# A nanobody against a bacterial DUF302 protein

The target is a bacterial protein containing a DUF302 domain, and the sequence used here may be just one domain of it. The site combines a helical surface with neighbouring β-strands.

Target: MNSALKTWLIPLALLTPALALTPQSPRPPLEFQVESRYDFDSTVAAIIAEAPAHKFTVLKVHEMSKTLAERGFPRKEPATIIEVCNAKAASTALNLDIRSGLMMPCPVMVYQKEGRTYVMTNDTRILSDFYTGGAPMKLTGQDVYLALTKILNAVKK

Starting nanobody: QVQLQESGGGLVQAGGSLRLSCAASGRTYSILAMGWFRKAPGKEREFVAAINLRDGSTYYADSVKGRFAFSRDNAKNTVYLQMNSLKPEDTAVYYCVASLSVDGKYSPPELYNYWGQGTQVTVSS

A model of the two together, with the target as the first chain:
């Protein structure tokens, strides 16, 4: 009478390794972007000019390609990061979860690839997926997403 | 790349006036603030004045407040510093400066990414 113990181990072991080996689906992108109808320099200028209309202050412009070239790492194609801040949204998100400050200020990146100019930024709708704060954090992320979308759409093809 | 070109320096007697000009060229859309520093012989560089180009706010060192005033011509990417009631202690090389940042104080020289060549202002007694 020794056959009952062997049947209990085999089914569980076979199921567990198969589930553990299932590939994970790729994560959705954490960013969104548009292709600009303008060249690189005109796109950067237009984003800087548009941000205040949507309650964003432009705090800093990073001439990233210039910085990298000066340090011995030139790029063939330019890239610039524009730091924008909505103080009300930032205050709300920080009060809900201080770790949300790692997503601040919002970077708006302008870059060129294969002769085309693109503008991309973080999809702030994901804030409630990474941080606490429930419905208020979700609403804050959605409001910032909509405002950033309007800024990017100002240059969109 | 941004280039700054100063003009308007010179010799003036005490109590007189000068107007400094600074014209920016190149990728001027990235400039968020402009200002002036000065260096007199035997002294460290001293903050004089700055303007936030996004909202027009002005900032002055206490030693020049009430005597110096900013204006600007946005069409020419040019700022002006009107210097009135000049004193011998205002004698210095005046440097135009530009910053790609408005997040912080305006007086630290490390905040300024671009510097002009300087223009001499000499105030005789």
């Amino acid at each position: 009478m020794n056959s009952a113990l062997k049947t209990w181990l085999i089914p569980l072991a076979l199921l567990t390794p198969a589930l553990a080996l299932t590939p994970q689906s790729p994560r959705p992108p954490l960013e969104f972007q548009v292709e600009s109808r303008y060249d690189f320099d005109s796109t950067v200028a237009a984003i800087i000019a548009e941000a205040p209309a949507h309650k964003f202050t432009v705090l800093k412009v990073h001439e990233m390609s210039k910085t990298l070239a000066e340090r011995g790492f030139p790029r063939k194609e330019p890239a610039t990061i524009i730091e924008v801040c909505n103080a009300k949204a930032a205050s709300t998100a920080l009060n809900l979860d201080i770790r949300s400050g790692l997503m601040m200020p919002c970077p708006v990146m302008v870059y060129q690839k294969e002769g085309r100019t693109y503008v991309m930024t973080n999809d702030t709708r994901i804030l409630s997926d990474f941080y606490t704060g429930g419905a208020p954090m979700k609403l804050t992320g959605q409001d910032v997403y909509l405002a950033l979308t309007k800024i990017l759409n100002a240059v969109k093809k | 790349q941004v280039q700054l070109q100063e003009s308007g320096g010179g010799l003036v007697q005490a109590g007189g006036s000068l107007r400094l000009s600074c014209a920016a060229s190149g990728r001027t859309y990235s400039i968020l603030a402009m200002g002036w520093f000065r260096k007199a012989p035997g002294k460290e560089r001293e903050f004089v004045a700055a303007i936030n180009l996004r909202d027009g706010s002005t900032y002055y060192a206490d030693s020049v407040k009430g005597r110096f005033a900013f204006s600007r011509d946005n069409a020419k990417n040019t700022v002006y510093l009107q210097m009135n009631s000049l004193k011998p202690e205002d004698t210095a090389v005046y440097y135009c400066v530009a910053s790609l940042s408005v997040d912080g104080k305006y007086s630290p020289p490390e905040l300024y990414n671009y510097w002009g060549q300087g223009t001499q202002v000499t105030v005789s007694s």

Residues are numbered sequentially along each chain, without an antibody numbering scheme. All structures and changes in binding described here come from computation, not experiment.

The nanobody's CDR1 lies across a target helix carrying D41, V44 and A45, while CDR3 makes backbone hydrogen bonds with the target strand at L59 and V61. Every swap is in the nanobody, and each mutant is built on and compared with the working design, the best one so far.

## CDR1 and the target helix

The first mutant is Y29→L. The tyrosine hydrogen-bonds to target D41 and rests against D41, V44 and A45. Predicted affinity falls sharply, and the model cannot place the nanobody reliably. Leucine is shorter and has no hydroxyl, so it probably cannot take over those contacts.

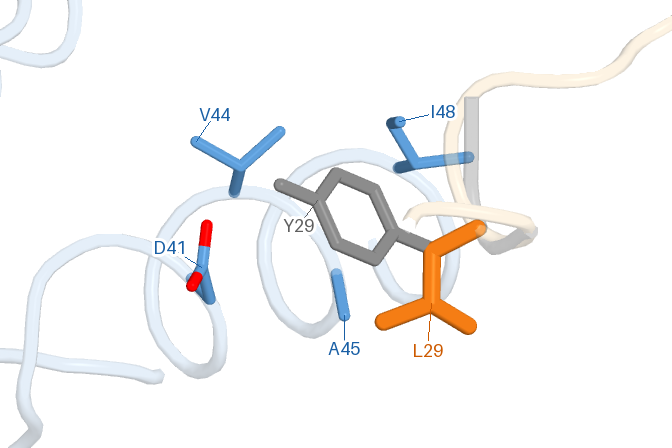
Y29→L is overlaid on the earlier pose near target D41, V44, A45 and I48, with the old side chain gray, the new one orange and target residues blue. Throughout, dashed lines are the polar contacts of just the one model drawn; the discussion ignores those that don't recur across predictions.

Y29→F + Y114→T removes the hydroxyl that faces target D41, along with a CDR3 tyrosine that hydrogen-bonds to target E63 and touches K66. The result is a large predicted loss, with no dependable binding geometry. Both swaps disturb a hydrogen bond to a carboxylate, and either could be responsible.

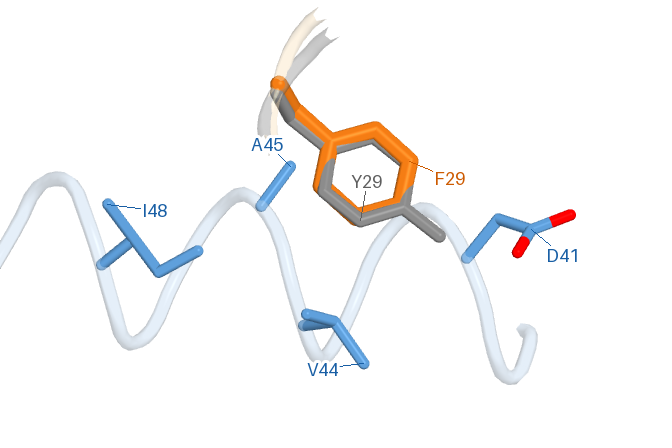
Y29→F is overlaid on the earlier pose beside target D41, V44, A45 and I48.

Y29→L + L32→Y replaces the helix-facing tyrosine and enlarges a leucine lying against target V58 and K60. Again predicted affinity drops steeply and the placement is uncertain. Y29→L does that alone, so this says little about position 32.

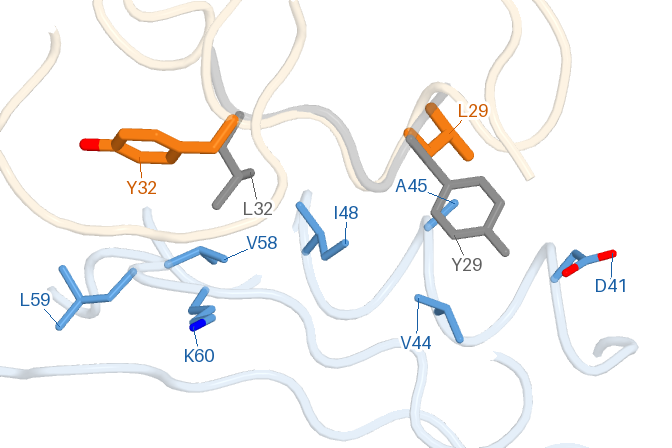
Y29→L + L32→Y is overlaid on the earlier pose, with target D41, V44, A45, I48 and V58 to K60.

Y29→V puts a small, β-branched residue where the ring meets target D41, V44 and A45. The predicted loss is large, and no clear arrangement emerges. Valine likely covers too little of the helix, and its side chain cannot hydrogen-bond.

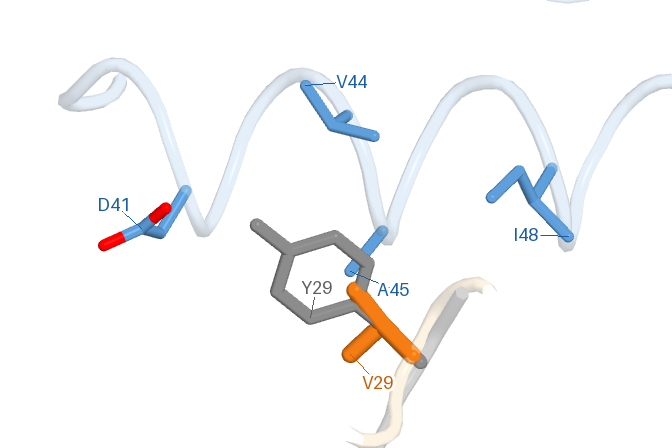
Y29→V is overlaid on the earlier pose next to target D41, V44, A45 and I48.

Y29→E offers a carboxylate in place of the same contacts. Predicted affinity falls a long way, without a trustworthy model of the complex. An acid is plausibly a poor neighbour for both target D41 and the nonpolar V44 and A45.

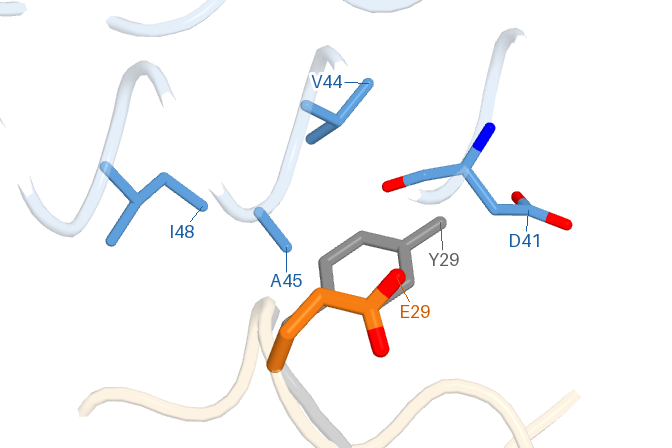
Y29→E is overlaid on the earlier pose by target D41, V44, A45 and I48.

## The strand edge and the adjoining helix face

L100→V + S101→W changes adjacent CDR3 residues. L100 shares a backbone hydrogen bond with target V61 and touches E63, while S101 sits against target K60. A large predicted loss follows, and the docking is unresolved. Branching at 100 or bulk at 101 might upset the backbone pairing, but the two cannot be separated.

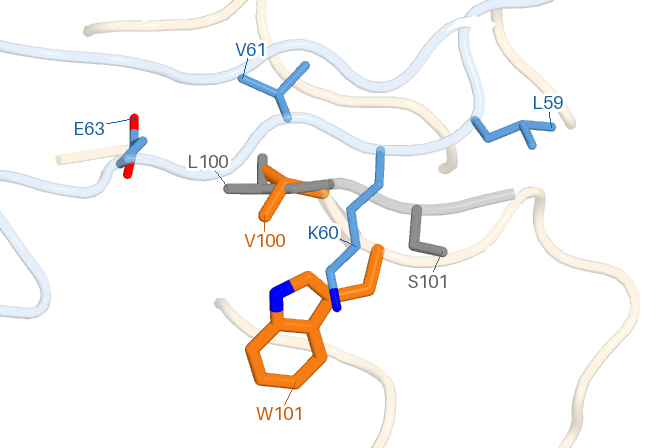
L100→V + S101→W is overlaid on the earlier pose along target L59, K60, V61 and E63.

S30→W + R54→Q replaces a CDR1 serine touching target V61 and a CDR2 arginine bonded to the backbone of target I48. Predicted affinity rises, and this becomes the working design.

W30 spreads over target F40, D41, V44, A45, I48 and E63, and hydrogen-bonds to the D41 backbone. Q54 touches target V58 and bonds to its backbone. The nanobody's R27, already paired with target D41, adds a salt bridge to E63, while its Y29 gives up D41 and V44. The indole appears to take over the helix face from the tyrosine, although Q54 may share the credit.

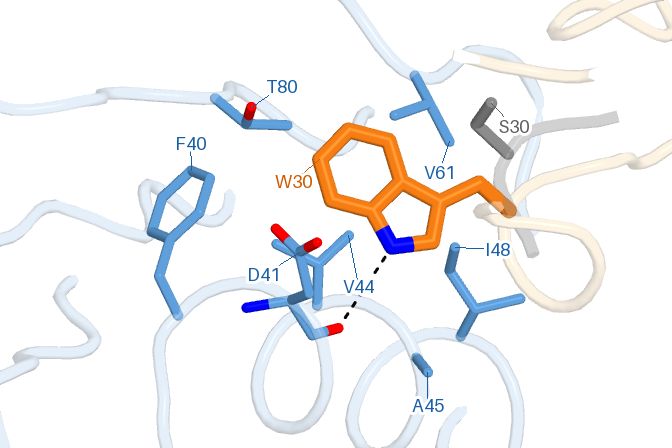
S30→W is shown among target F40, D41, V44, A45, I48, V61 and T80.

L100→I alters only the shape of a residue that touches target V61 and E63 and pairs with the V61 backbone. Predicted affinity falls heavily, and the binding mode becomes uncertain. Branching close to the backbone may fit poorly here, though the contacts do not explain so large an effect.

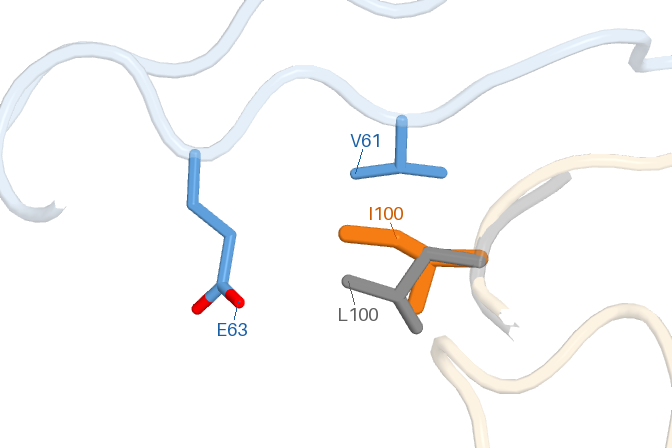
L100→I is shown beside target V61 and E63.

## CDR1 and the target's acidic residues

R27→I replaces the arginine that forms salt bridges with target D41 and E63. This brings a large predicted loss and no reliable placement. A short hydrocarbon cannot pair with either acid, which suggests that the charge helps hold CDR1 in position.

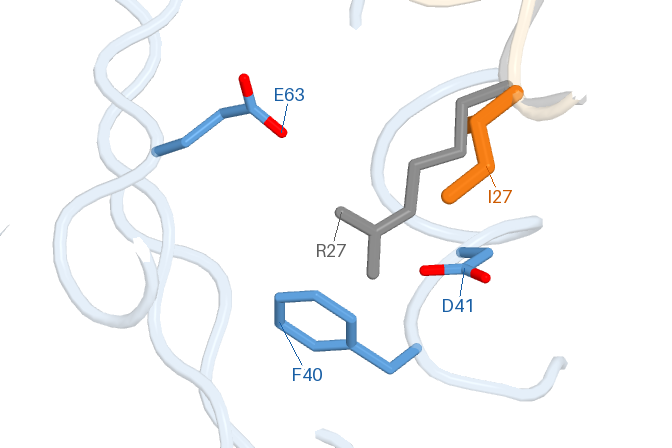
R27→I is shown with target F40, D41 and E63.

Y29→R + L32→A changes a tyrosine that now only grazes target A45 and I48, and a leucine touching target V58, K60 and V61. Predicted affinity is much lower, and the model settles on no convincing complex. Alanine may leave a gap over the strand, or arginine may suit the helix surface poorly.

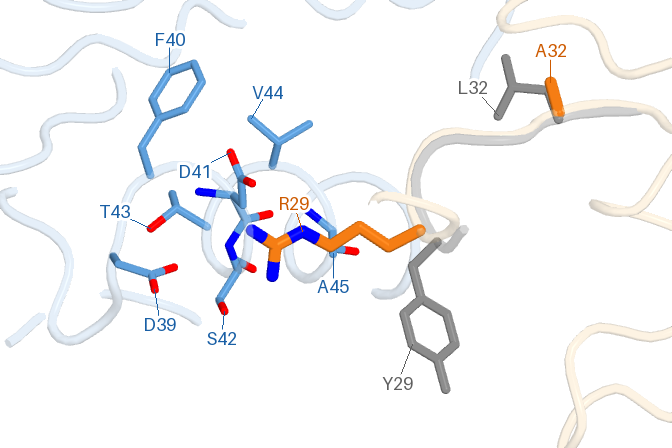
Y29→R + L32→A is overlaid on the earlier pose near target D39 through A45.

Y29→L comes up again, now beside W30, where the tyrosine makes only glancing contact with target A45 and I48. This time there is a predicted gain, and the swap is kept. L29 nestles against target A45. With tryptophan covering the helix, the tyrosine is probably redundant and a smaller nonpolar residue fits more easily. The same swap can have opposite effects when its neighbours change.

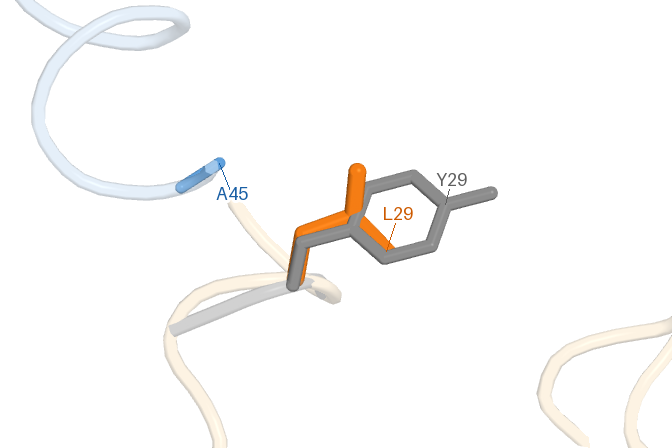
Y29→L is shown against target A45.

## Contacts around target V61 and E63

L100→W + Y114→K replaces the leucine on target V61 and E63 and the tyrosine that hydrogen-bonds to target E63 and K66. Predicted affinity falls markedly. W100 keeps the backbone bond to V61 and adds a hydrogen bond to E63, but K114 finds no lasting partner. Losing the tyrosine or accommodating the indole may cost more than the new bond returns.

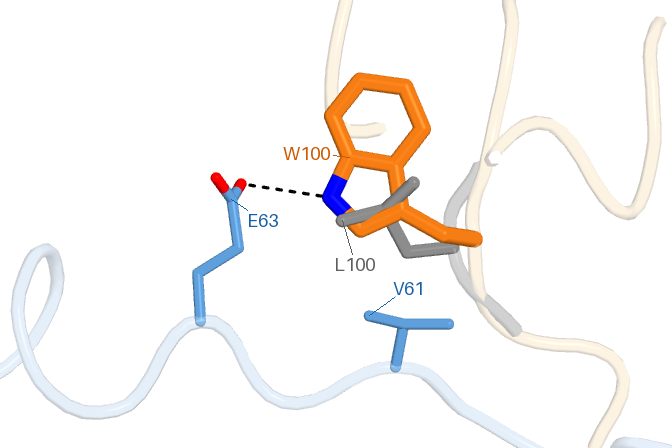
L100→W is shown next to target V61 and E63.

L29→Y + W30→T changes the leucine on target A45 and the tryptophan spanning target F40, D41, V44, A45 and E63. The predicted loss is large. Y29 recovers its original helix contacts, including the D41 hydrogen bond, but T30 reaches only target V61. Since Y29 alongside W30 has already made a working design, losing the tryptophan is the likelier main cause.

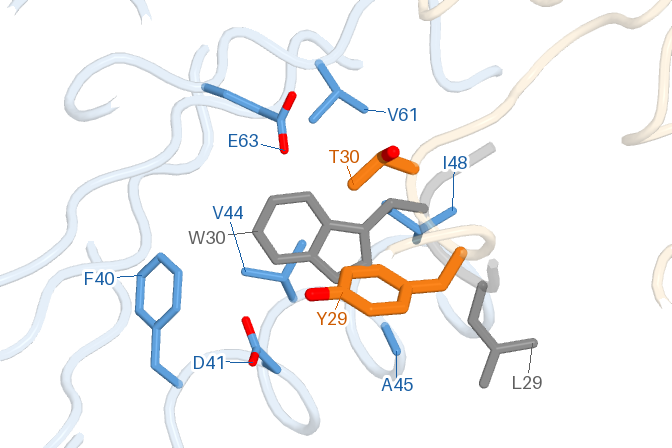
L29→Y + W30→T is shown with target F40, D41, V44, A45, I48, V61 and E63.

## The loops along and behind the strand contact

L29→Q + V102→E makes two nonpolar positions polar. L29 touches target A45, and V102 lies against target L59 and bonds to its backbone. Predicted affinity falls. Both new residues keep those contacts, so the contacts alone do not explain it. Moving polar groups out of water and against nonpolar partners may be the cost.

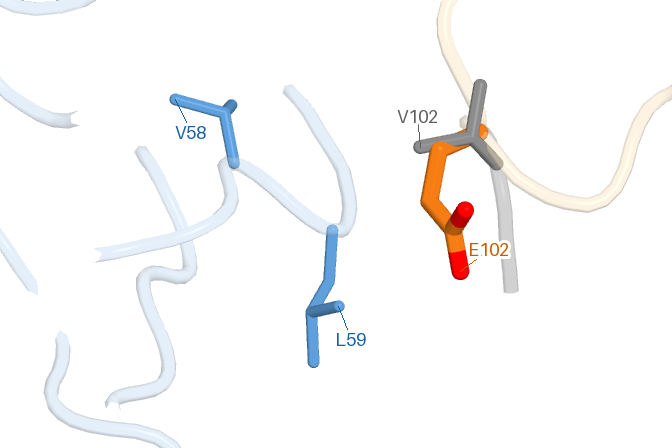
V102→E is shown beside target V58 and L59.

I31→V + P108→G changes a CDR1 and a CDR3 residue, neither in regular contact with the target. The pair gives a predicted gain and is carried forward. The new residues also stay clear of the target, but W30 now touches target I48 and V61, and S101 hydrogen-bonds to the backbone of target L59. The loops may settle better, though neither swap is tested alone.

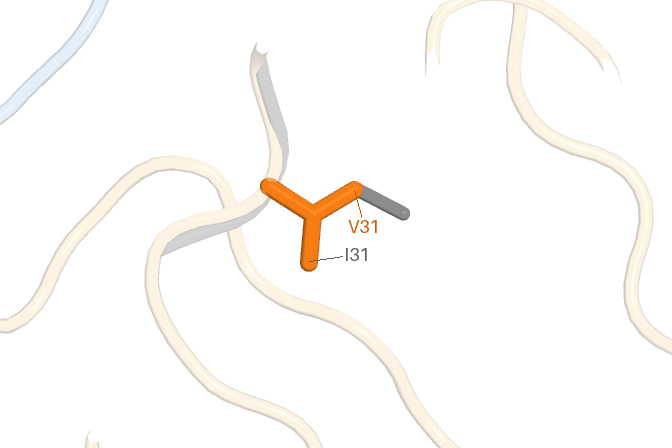
I31→V is shown with no target residue near enough to draw.

L32→R + Y114→I replaces the leucine on target V58 and K60 and the tyrosine bonded to target E63. Predicted affinity drops steeply, leaving the nanobody's position in doubt. Arginine could be repelled by K60, and isoleucine cannot supply the hydrogen bond, so either may contribute.

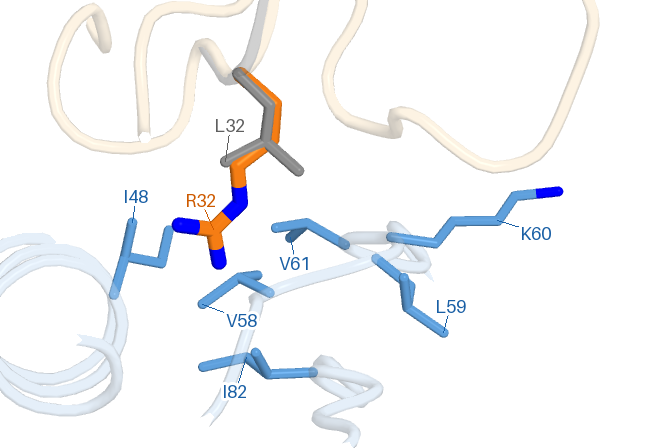
L32→R is overlaid on the earlier pose near target I48, V58 to V61 and I82.

L100→I + Y114→H changes the leucine paired with target V61 and touching E63, and the tyrosine bonded to E63. The outcome is a predicted loss. I100 keeps the backbone bond and touches both target residues, while H114 makes no sustained contact, perhaps because it is too short. The loss is milder than for L100→I alone earlier, but the background differs, so this does not show that histidine helps.

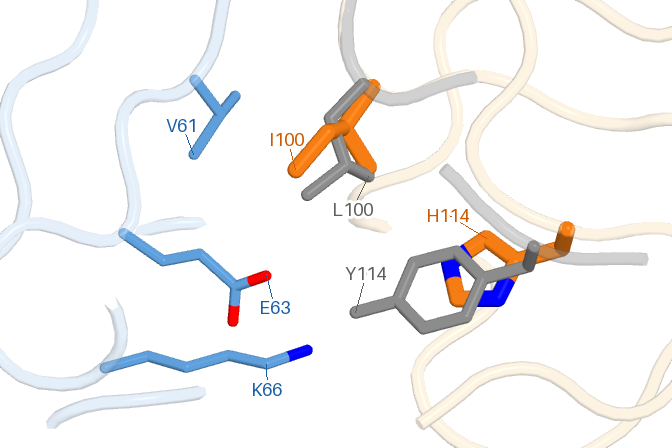
L100→I + Y114→H is shown with target V61, E63 and K66.

## What the target wants from a binder

The best design carries Y29→L + S30→W + I31→V + R54→Q + P108→G. Its predicted affinity is far above that of the start, and its interface is modelled with confidence.

Final nanobody: QVQLQESGGGLVQAGGSLRLSCAASGRTLWVLAMGWFRKAPGKEREFVAAINLQDGSTYYADSVKGRFAFSRDNAKNTVYLQMNSLKPEDTAVYYCVASLSVDGKYSGPELYNYWGQGTQVTVSS

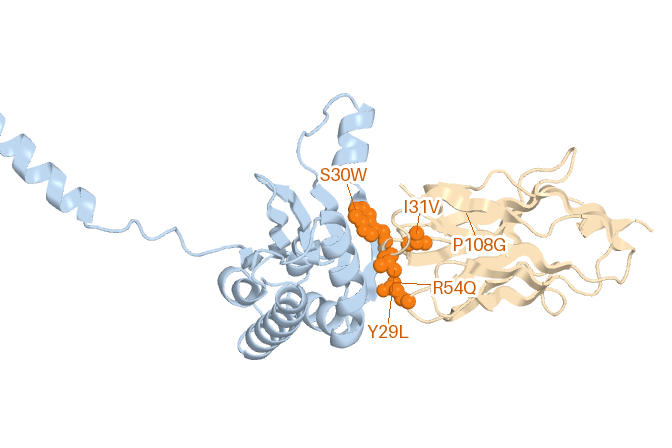
The final complex has the target in pale blue, the nanobody in pale orange and side chains that differ from the start as orange spheres.

The predictions favor a large aromatic residue on the target helix around F40, D41, V44, A45 and I48, best supplied by nanobody W30. With that in place, position 29 prefers leucine against target A45. Without it, every mutant that replaces Y29 brings a large predicted loss.

Target D41 and E63 suit hydrogen-bond donors and a positive charge, provided by nanobody R27, with Y114 also reaching E63. Along the target strand, the predictions favor keeping the backbone pairing through L100 and V102, a small S101, and L32 over target V58 and K60. Nanobody Q54 adds a backbone contact at target V58. Apart from R27 and L100, the support for these choices comes from combined swaps.

The changes to avoid are stripping aromatic cover from the helix, removing the charge at 27, placing β-branched residues at 100 and, less certainly, putting polar groups against target A45 or L59. Nanobody D103 ends up near the like-charged target E83, a possible repulsion that remains untested.